User: A phenylalanine on a helix, with methionines and charged residues nearby, marks the site on this rhodanese domain-containing protein from Actinomycetota.

The target is: MALGINNSPSIEPEQLEKLIQDGFKLIDVREQDEWNAGHHKSAEHIPMGMITDNMNKFKDSEKYIFVCRSGARSGRVTNFIASQDIESYNLSGGMKELQNFTEKIFNSEGNPGQII

The starting antibody Fv is: VH: QVQLQESGPGLVKPSETLSLTCTVSGGFSEDEYYVFGWIRQPPGKGLEWIGSIDQYGIALYNPSLKSRVTISVDTSKNQFSLKMNSMTAADTAVYYCAREVGTEVKSSLGFSRYIIAYWGQGTLVTVSS VL: QSALTQPPSVSGAPGQRVAISCTGSSAIIGARNKVHWYQQLPRTAPKLLIYGNDKRPSGVPDRFSGSQSGTSASLVITGLQPEDEADYFCQSTDSSTRAKVFGTGTKVTVL

Backbone model:
Amino acid sequence: MALGINNSPSIEPEQLEKLIQDGFKLIDVREQDEWNAGHHKSAEHIPMGMITDNMNKFKDSEKYIFVCRSGARSGRVTNFIASQDIESYNLSGGMKELQNFTEKIFNSEGNPGQII
Amino acid sequence: QVQLQESGPGLVKPSETLSLTCTVSGGFSEDEYYVFGWIRQPPGKGLEWIGSIDQYGIALYNPSLKSRVTISVDTSKNQFSLKMNSMTAADTAVYYCAREVGTEVKSSLGFSRYIIAYWGQGTLVTVSS
Amino acid sequence: QSALTQPPSVSGAPGQRVAISCTGSSAIIGARNKVHWYQQLPRTAPKLLIYGNDKRPSGVPDRFSGSQSGTSASLVITGLQPEDEADYFCQSTDSSTRAKVFGTGTKVTVL
């Protein structure tokens, strides 16, 4: 029996589109200005500081991918949400890496966005 | 492997604030993720979860207690703590600190389920004038 | 009042089988929730006995077994022994609030 496993599960940017097609929910935990400048069109925005106030939005029947700029903030969020028995994964390399693997980055006006 | 020890006053006056500390022997490894909790048990009664906190300070609380509870962590001291405001006689209980751990990998992507696995000895807190 | 209900007490003679039920709403015991069981010997802290519905940590005798079906979970003790006299608590997580919820507790008495 394996007790004491504490890890930060993650996925690579190349996997994202397939996982979204399989029903995984992408959550962007960056601040509002980062989101407004450019974000993945399939993402929902919940800034890191708002995660615990929004716990009721996370369903244990769904699977989540958290993303931030570089992966650090979203790694902490992923560990926390996974510790609450909600299947979740960190996007390795964050939006910085993801922008190299997708054309679906838009600003809040619907135009091509920038990762800041 | 990890041992937990509660410390703090055994007696608190009504309306005052309880302050308890849990010391985590063995410390914190930078390569591990840690989750801790506080649970209480009134004499002769059942267990009530108060809240949980990770080493980064992200906390979640029992909704019935949330308005008067704060849990904090200080990794440099290998400690986490509980403050509970506005104590009443109904808050008389044994207070336990605990550690939650991941169990088995649930998927090829590395997801694990967490459980409350290790408990301190408990400390009795009596609320009396 | 706890959302996980257990009988207040059960009893049996040494060698007998006892079962402890744990019942809650589908938000607390359902297809995705896992039930854990804790044994609390007199004047001691609770100890993890069963996790993930039916798994035993190292050192827990195989006369303890757990199961879950529908909105109910069960802890079964076979070959009851005097040292099994303790309080037993089930525990799950409320999927709507993410709060950890303990059952009302069951005192096992060995006759």

How should I read the trials?

Advisor: The structures and outcomes are all predictions, with no measurements behind them. Each trial is compared with the baseline, the best design so far. Binder residues carry HC or LC, for heavy or light chain; the rest are the target's. Numbering runs sequentially along each chain.

User: In CDR-H1, HC Tyr33 rests on Asn79 and hydrogen-bonds to the Phe80 backbone; HC Val101 and LC Lys55 lack steady contacts. Is binding worse or better with HC Tyr33 to Pro, HC Val101 to Leu and LC Lys55 to Ser?

Advisor: Far worse, as predicted. No reliable pose emerges. Losing the tyrosine is a plausible cause, but the substitutions are not separated.

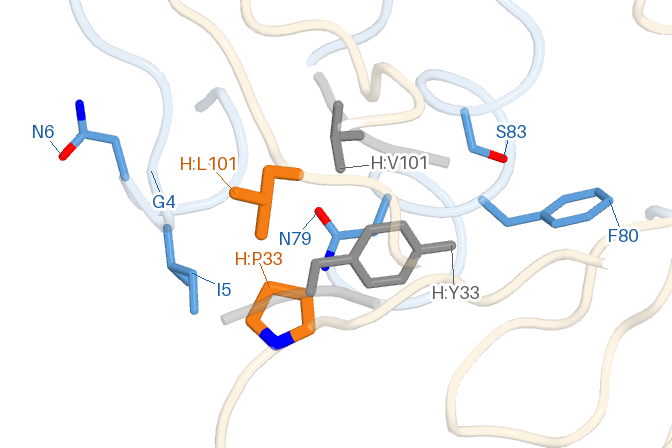
HC Tyr33 to Pro and HC Val101 to Leu near Asn79, Phe80 and Ser83, with old side chains gray, new ones orange and target residues blue. Dashes in these pictures mark polar contacts in a single prediction; the text goes by what most predictions agree on, which may be fewer bonds.

User: HC Ile58, in CDR-H2, lies against Phe80. Does HC Ile58 to Ser gain or lose affinity?

Advisor: It loses a great deal of predicted affinity. The pose becomes uncertain, probably because serine is too small and polar to cover that ring.

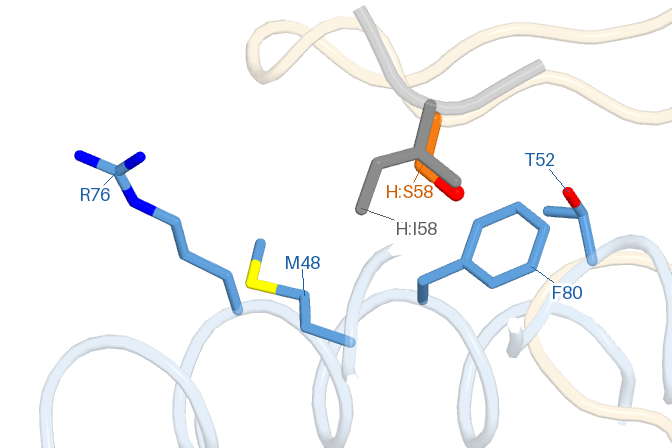
HC Ile58 to Ser, overlaid on the earlier pose beside Met48, Thr52, Arg76 and Phe80.

User: In CDR-H3, HC Phe111 touches Ala82, Asp85, Ile86, Glu87 and Tyr89. Would you estimate that HC Phe111 to Glu strengthens, weakens or preserves binding?

Advisor: Weakens, by this estimate. The glutamate finds no stable partner, and HC Ser107 loses its hydrogen bond to Tyr89. Asp85 and Glu87 likely repel the added negative charge.

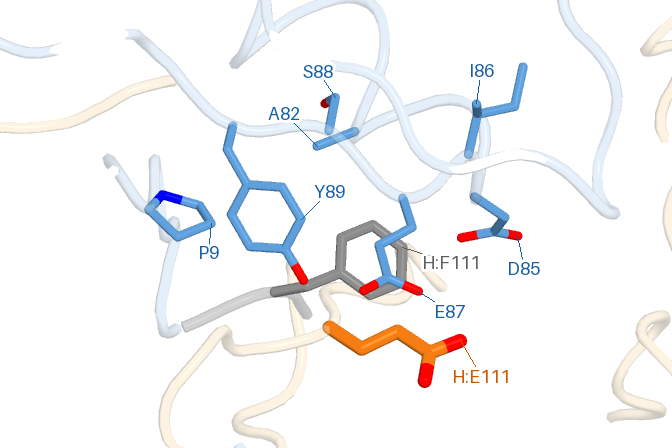
HC Phe111 to Glu near Ala82, Asp85, Glu87 and Tyr89.

User: In that loop, HC Val105 holds no contact, HC Gly110 grazes Pro9 and Tyr89, and HC Tyr114 meets Ser83. Is binding worse or better with HC Val105 to Ile, HC Gly110 to Trp and HC Tyr114 to Ser?

Advisor: Far worse, computationally. No dependable pose shows why, though replacing a flexible glycine or removing an aromatic ring could disturb the loop.

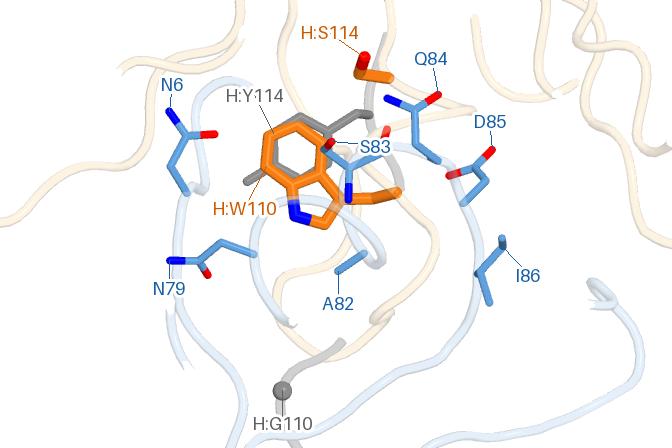
HC Gly110 to Trp and HC Tyr114 to Ser, overlaid on the earlier pose near Ala82, Ser83 and Asp85.

User: HC Val35 brushes Ser83, while HC Glu32 and HC Val101 have no steady partners. Do HC Glu32 to Ile, HC Val35 to Leu and HC Val101 to Gly gain or lose affinity?

Advisor: They gain predicted affinity, and all three enter the baseline. The pose shifts: HC Ile32 grazes Asn7, HC Leu35 brushes Ser83 and Gln84, and HC Tyr33 trades its Phe80 hydrogen bond for packing against Ser83. CDR-H1 may sit more snugly, but no single substitution can be credited.

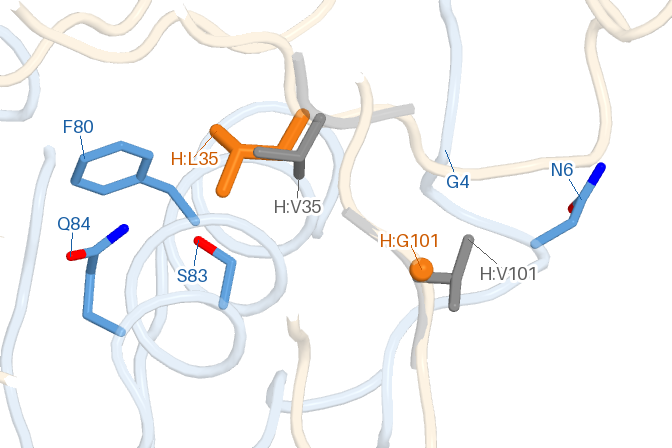
HC Val35 to Leu and HC Val101 to Gly near Phe80, Ser83 and Gln84.

User: HC Ile58 now touches Met48, Arg76 and Phe80. Does HC Ile58 to Phe strengthen, weaken or preserve binding?

Advisor: Strengthens it greatly, by this estimate, and it is carried forward. The ring keeps those partners and adds Thr52 and Val77, while HC Leu60 reaches Gln84. A large aromatic side chain seems to fill this mostly nonpolar space between helices better than isoleucine or serine.

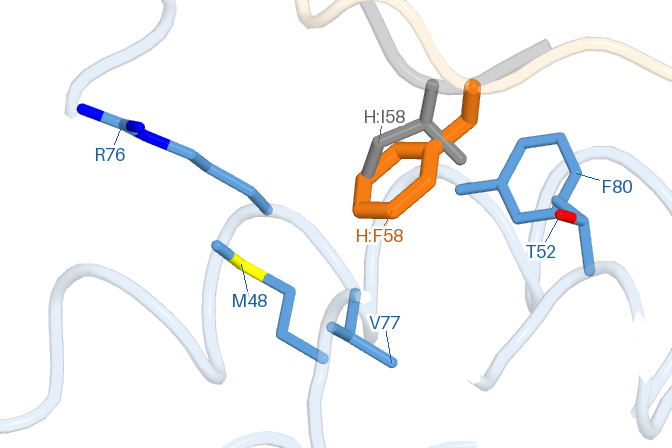
HC Ile58 to Phe among Met48, Thr52, Arg76, Val77 and Phe80.

User: HC Lys106, in CDR-H3, just reaches Pro9. Is binding worse or better with HC Lys106 to Ile?

Advisor: Neither; predicted binding is about unchanged, so the baseline stays. Although the pose shifts, isoleucine makes no lasting contact, suggesting a peripheral position.

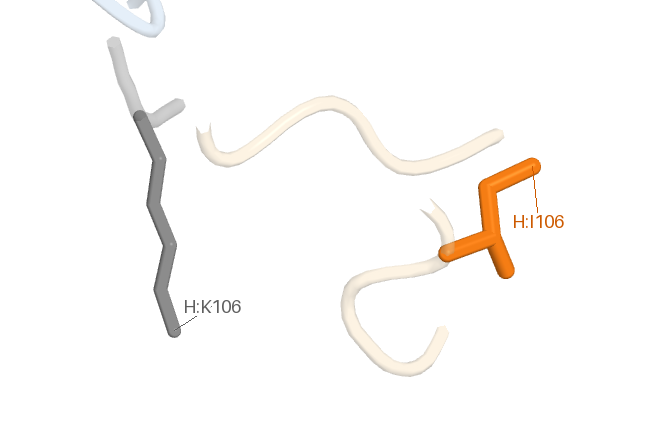
HC Lys106 to Ile, with the old binder overlaid on the new pose and no target residue close enough to draw.

User: HC Phe28 lies against Met1 and Leu3, and HC Ile32 skims Ile5. In CDR-L3, LC Arg98 salt-bridges Asp60 and hydrogen-bonds to the Gln84 backbone. Do HC Phe28 to Lys, HC Ile32 to Phe and LC Arg98 to Leu gain or lose affinity?

Advisor: They lose affinity in the prediction. Neither new HC residue engages steadily, and LC Leu98 touches Met55 and Gln84 without arginine's polar bonds. Either the lost aromatic packing or the lost salt bridge could be responsible.

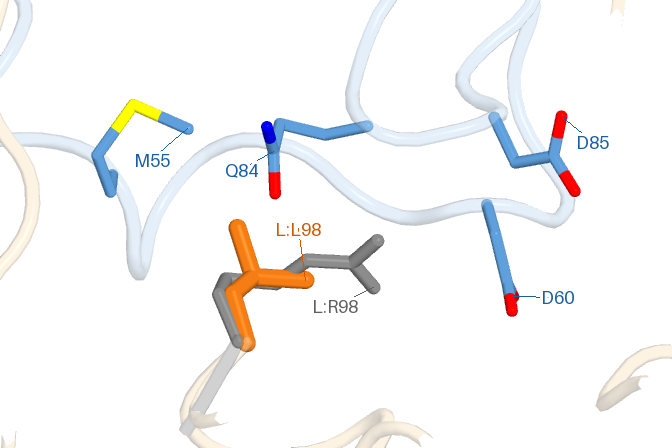
LC Arg98 to Leu near Met55, Asp60 and Gln84.

User: HC Tyr114 sits against Ser83. What is your estimate for HC Tyr114 to Phe: stronger, weaker or preserved binding?

Advisor: Stronger, by this estimate, and it joins the baseline. The ring keeps Ser83 and adds Leu3. In a shifted pose, backbone hydrogen bonds pair HC Asp31 with Ile5 and HC Tyr33 with Leu3. Removing the hydroxyl may let the target's nonpolar N-terminal segment settle closer.

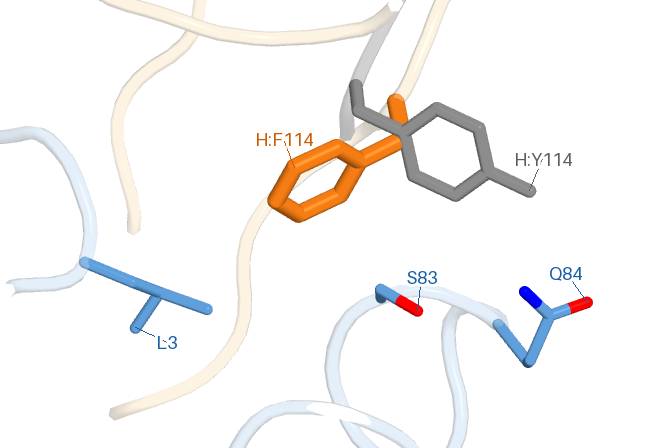
HC Tyr114 to Phe beside Leu3, Ser83 and Gln84.

User: Besides that backbone bond, HC Tyr33 contacts Leu3, Asn79 and Ser83. HC Ser112 grazes Leu3 and Asp85, and LC Ser95 grazes Asp60. Is binding worse or better with HC Tyr33 to Pro, HC Ser112 to Ala and LC Ser95 to Lys?

Advisor: Far worse, as modelled. LC Lys95 gains a salt bridge to Asp60, but the pose moves, HC Ala112 sits free and HC Tyr56 loses hydrogen bonds to Ile5 and Asn79. HC Pro33 touches Gly4 and Asn79 without pairing with Leu3. Proline, lacking both an aromatic ring and a backbone NH, is the likeliest cause, though it is not tested alone.

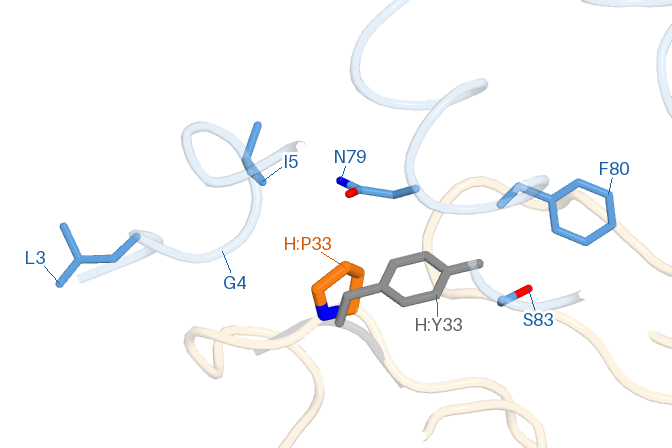
HC Tyr33 to Pro near Leu3, Gly4, Asn79 and Ser83.

User: In CDR-L1, LC Arg32 leans on Asp60 and Ser61, hydrogen-bonding to the Asp60 backbone. Does LC Arg32 to Gly gain or lose affinity?

Advisor: Neither; predicted affinity is roughly conserved, and the baseline keeps arginine. Those interactions disappear, so the contacts do not explain the tolerance.

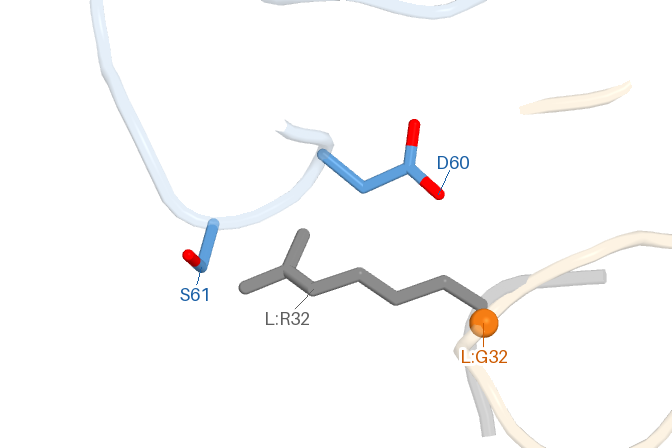
LC Arg32 to Gly beside Asp60 and Ser61.

User: HC Asp31 pairs with Ile5, backbone to backbone. Does HC Asp31 to Asn strengthen, weaken or preserve binding?

Advisor: Roughly preserves it, by this estimate, and it is not adopted. Asparagine makes the same bond, which presumably depends little on side-chain charge.

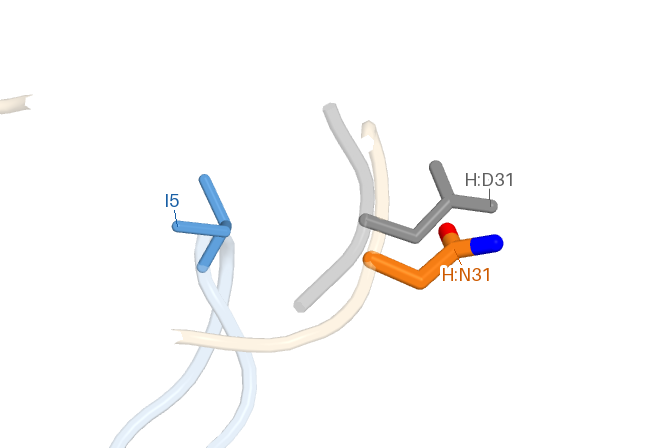
HC Asp31 to Asn beside Ile5.

User: HC Ser107 now has no steady partner, HC Leu109 skims Tyr89, and HC Phe111 contacts Ala82, Asp85 and Glu87. Is binding worse or better with HC Ser107 to Asp, HC Leu109 to Ala and HC Phe111 to Ser?

Advisor: Neither; computed binding is about the same, and the baseline stands. Of the three, only HC Ser111 reaches the target, brushing Asp85. The ring appears dispensable in this pose, so glutamate's earlier penalty may reflect its charge, although the baseline differs.

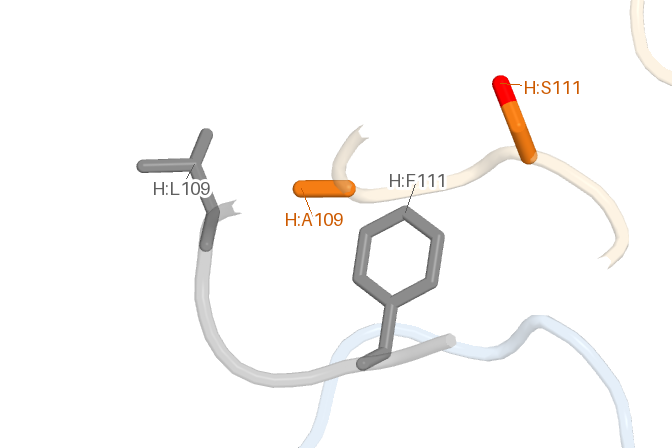
HC Phe111 to Ser and HC Leu109 to Ala, with the old binder overlaid on the new pose and no target residue close enough to draw.

User: HC Ser112 lightly touches Leu3 and Asp85. Does HC Ser112 to Met gain or lose affinity?

Advisor: Neither; expected affinity is about level, so serine stays. Methionine settles against Leu3, perhaps gaining too little to offset restraining a flexible side chain.

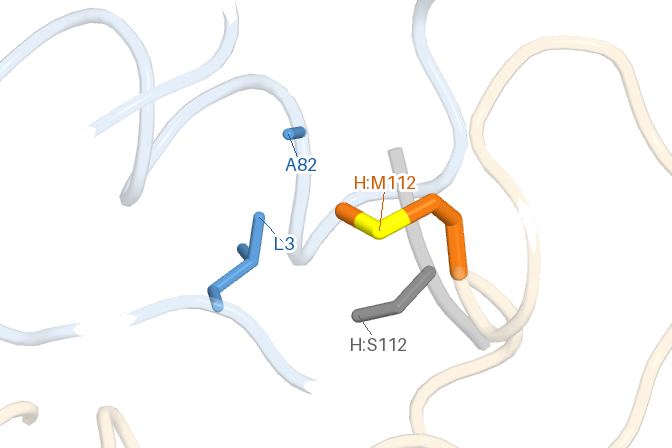
HC Ser112 to Met near Leu3 and Ala82.

User: HC Tyr33 contacts Leu3, Asn79 and Ser83; HC Phe58 contacts Met48, Thr52, Arg76, Val77 and Phe80; HC Lys106 is unengaged. Do HC Tyr33 to Phe, HC Phe58 to Met and HC Lys106 to Arg strengthen, weaken or preserve binding?

Advisor: They weaken it, by this estimate. HC Phe33 retains the tyrosine's partners and adds Phe80, and HC Arg106 grazes Met1. HC Met58 gains Ile51 but drops Met48, Arg76 and Val77, while HC Tyr56 loses its hydrogen bonds. Poorer filling between the helices is a reasonable, unproven explanation.

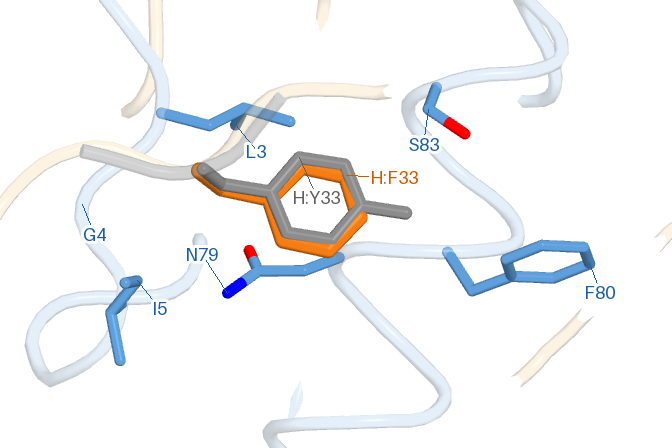
HC Tyr33 to Phe near Leu3, Asn79, Phe80 and Ser83.

User: HC Ser107 makes no lasting contact. Is binding worse or better with HC Ser107 to Gly?

Advisor: Neither; the prediction hardly changes, and the baseline holds. Glycine finds no partner either, so this position probably contributes little.

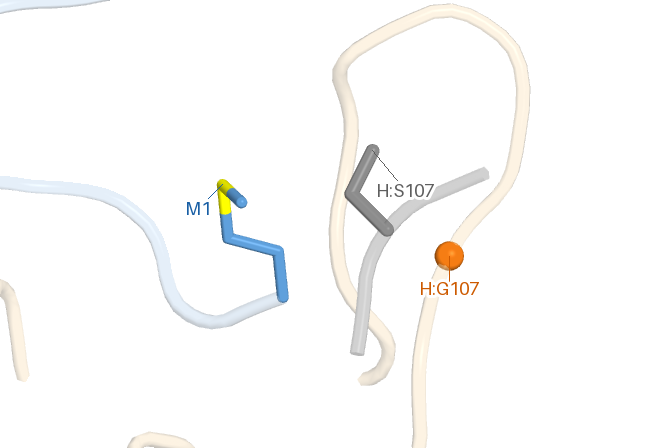
HC Ser107 to Gly near Met1.

User: Which design comes out best, and what does this target want?

Advisor: The best design is: VH: QVQLQESGPGLVKPSETLSLTCTVSGGFSEDIYYLFGWIRQPPGKGLEWIGSIDQYGFALYNPSLKSRVTISVDTSKNQFSLKMNSMTAADTAVYYCAREGGTEVKSSLGFSRFIIAYWGQGTLVTVSS VL: QSALTQPPSVSGAPGQRVAISCTGSSAIIGARNKVHWYQQLPRTAPKLLIYGNDKRPSGVPDRFSGSQSGTSASLVITGLQPEDEADYFCQSTDSSTRAKVFGTGTKVTVL

It carries HC Glu32 to Ile, HC Val35 to Leu, HC Ile58 to Phe, HC Val101 to Gly and HC Tyr114 to Phe. It is predicted to bind far better than the start, with a confidently modelled interface.

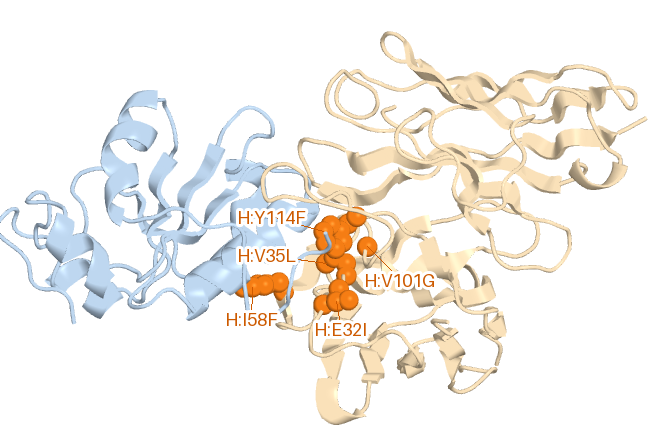
The whole complex, with the target pale blue, the binder pale orange and side chains that differ from the start as orange spheres.

Above all, the predictions favor an aromatic ring, HC Phe58, between the helices beside Phe80. They also favor the hydroxyl-free HC Phe114 against Leu3 and Ser83, with the CDR-H1 backbone paired to Leu3 and Ile5. Less directly, they support keeping HC Ile32, HC Leu35 and HC Gly101 together, an aromatic residue at HC position 33, the hydrogen bonds of HC Tyr56, and the positive LC Arg98 facing Asp60.

LC Arg32 and much of the CDR-H3 tip appear tolerant of change. The predictions disfavor a small polar residue at HC position 58, negative charge at HC position 111 and, probably, proline at HC position 33.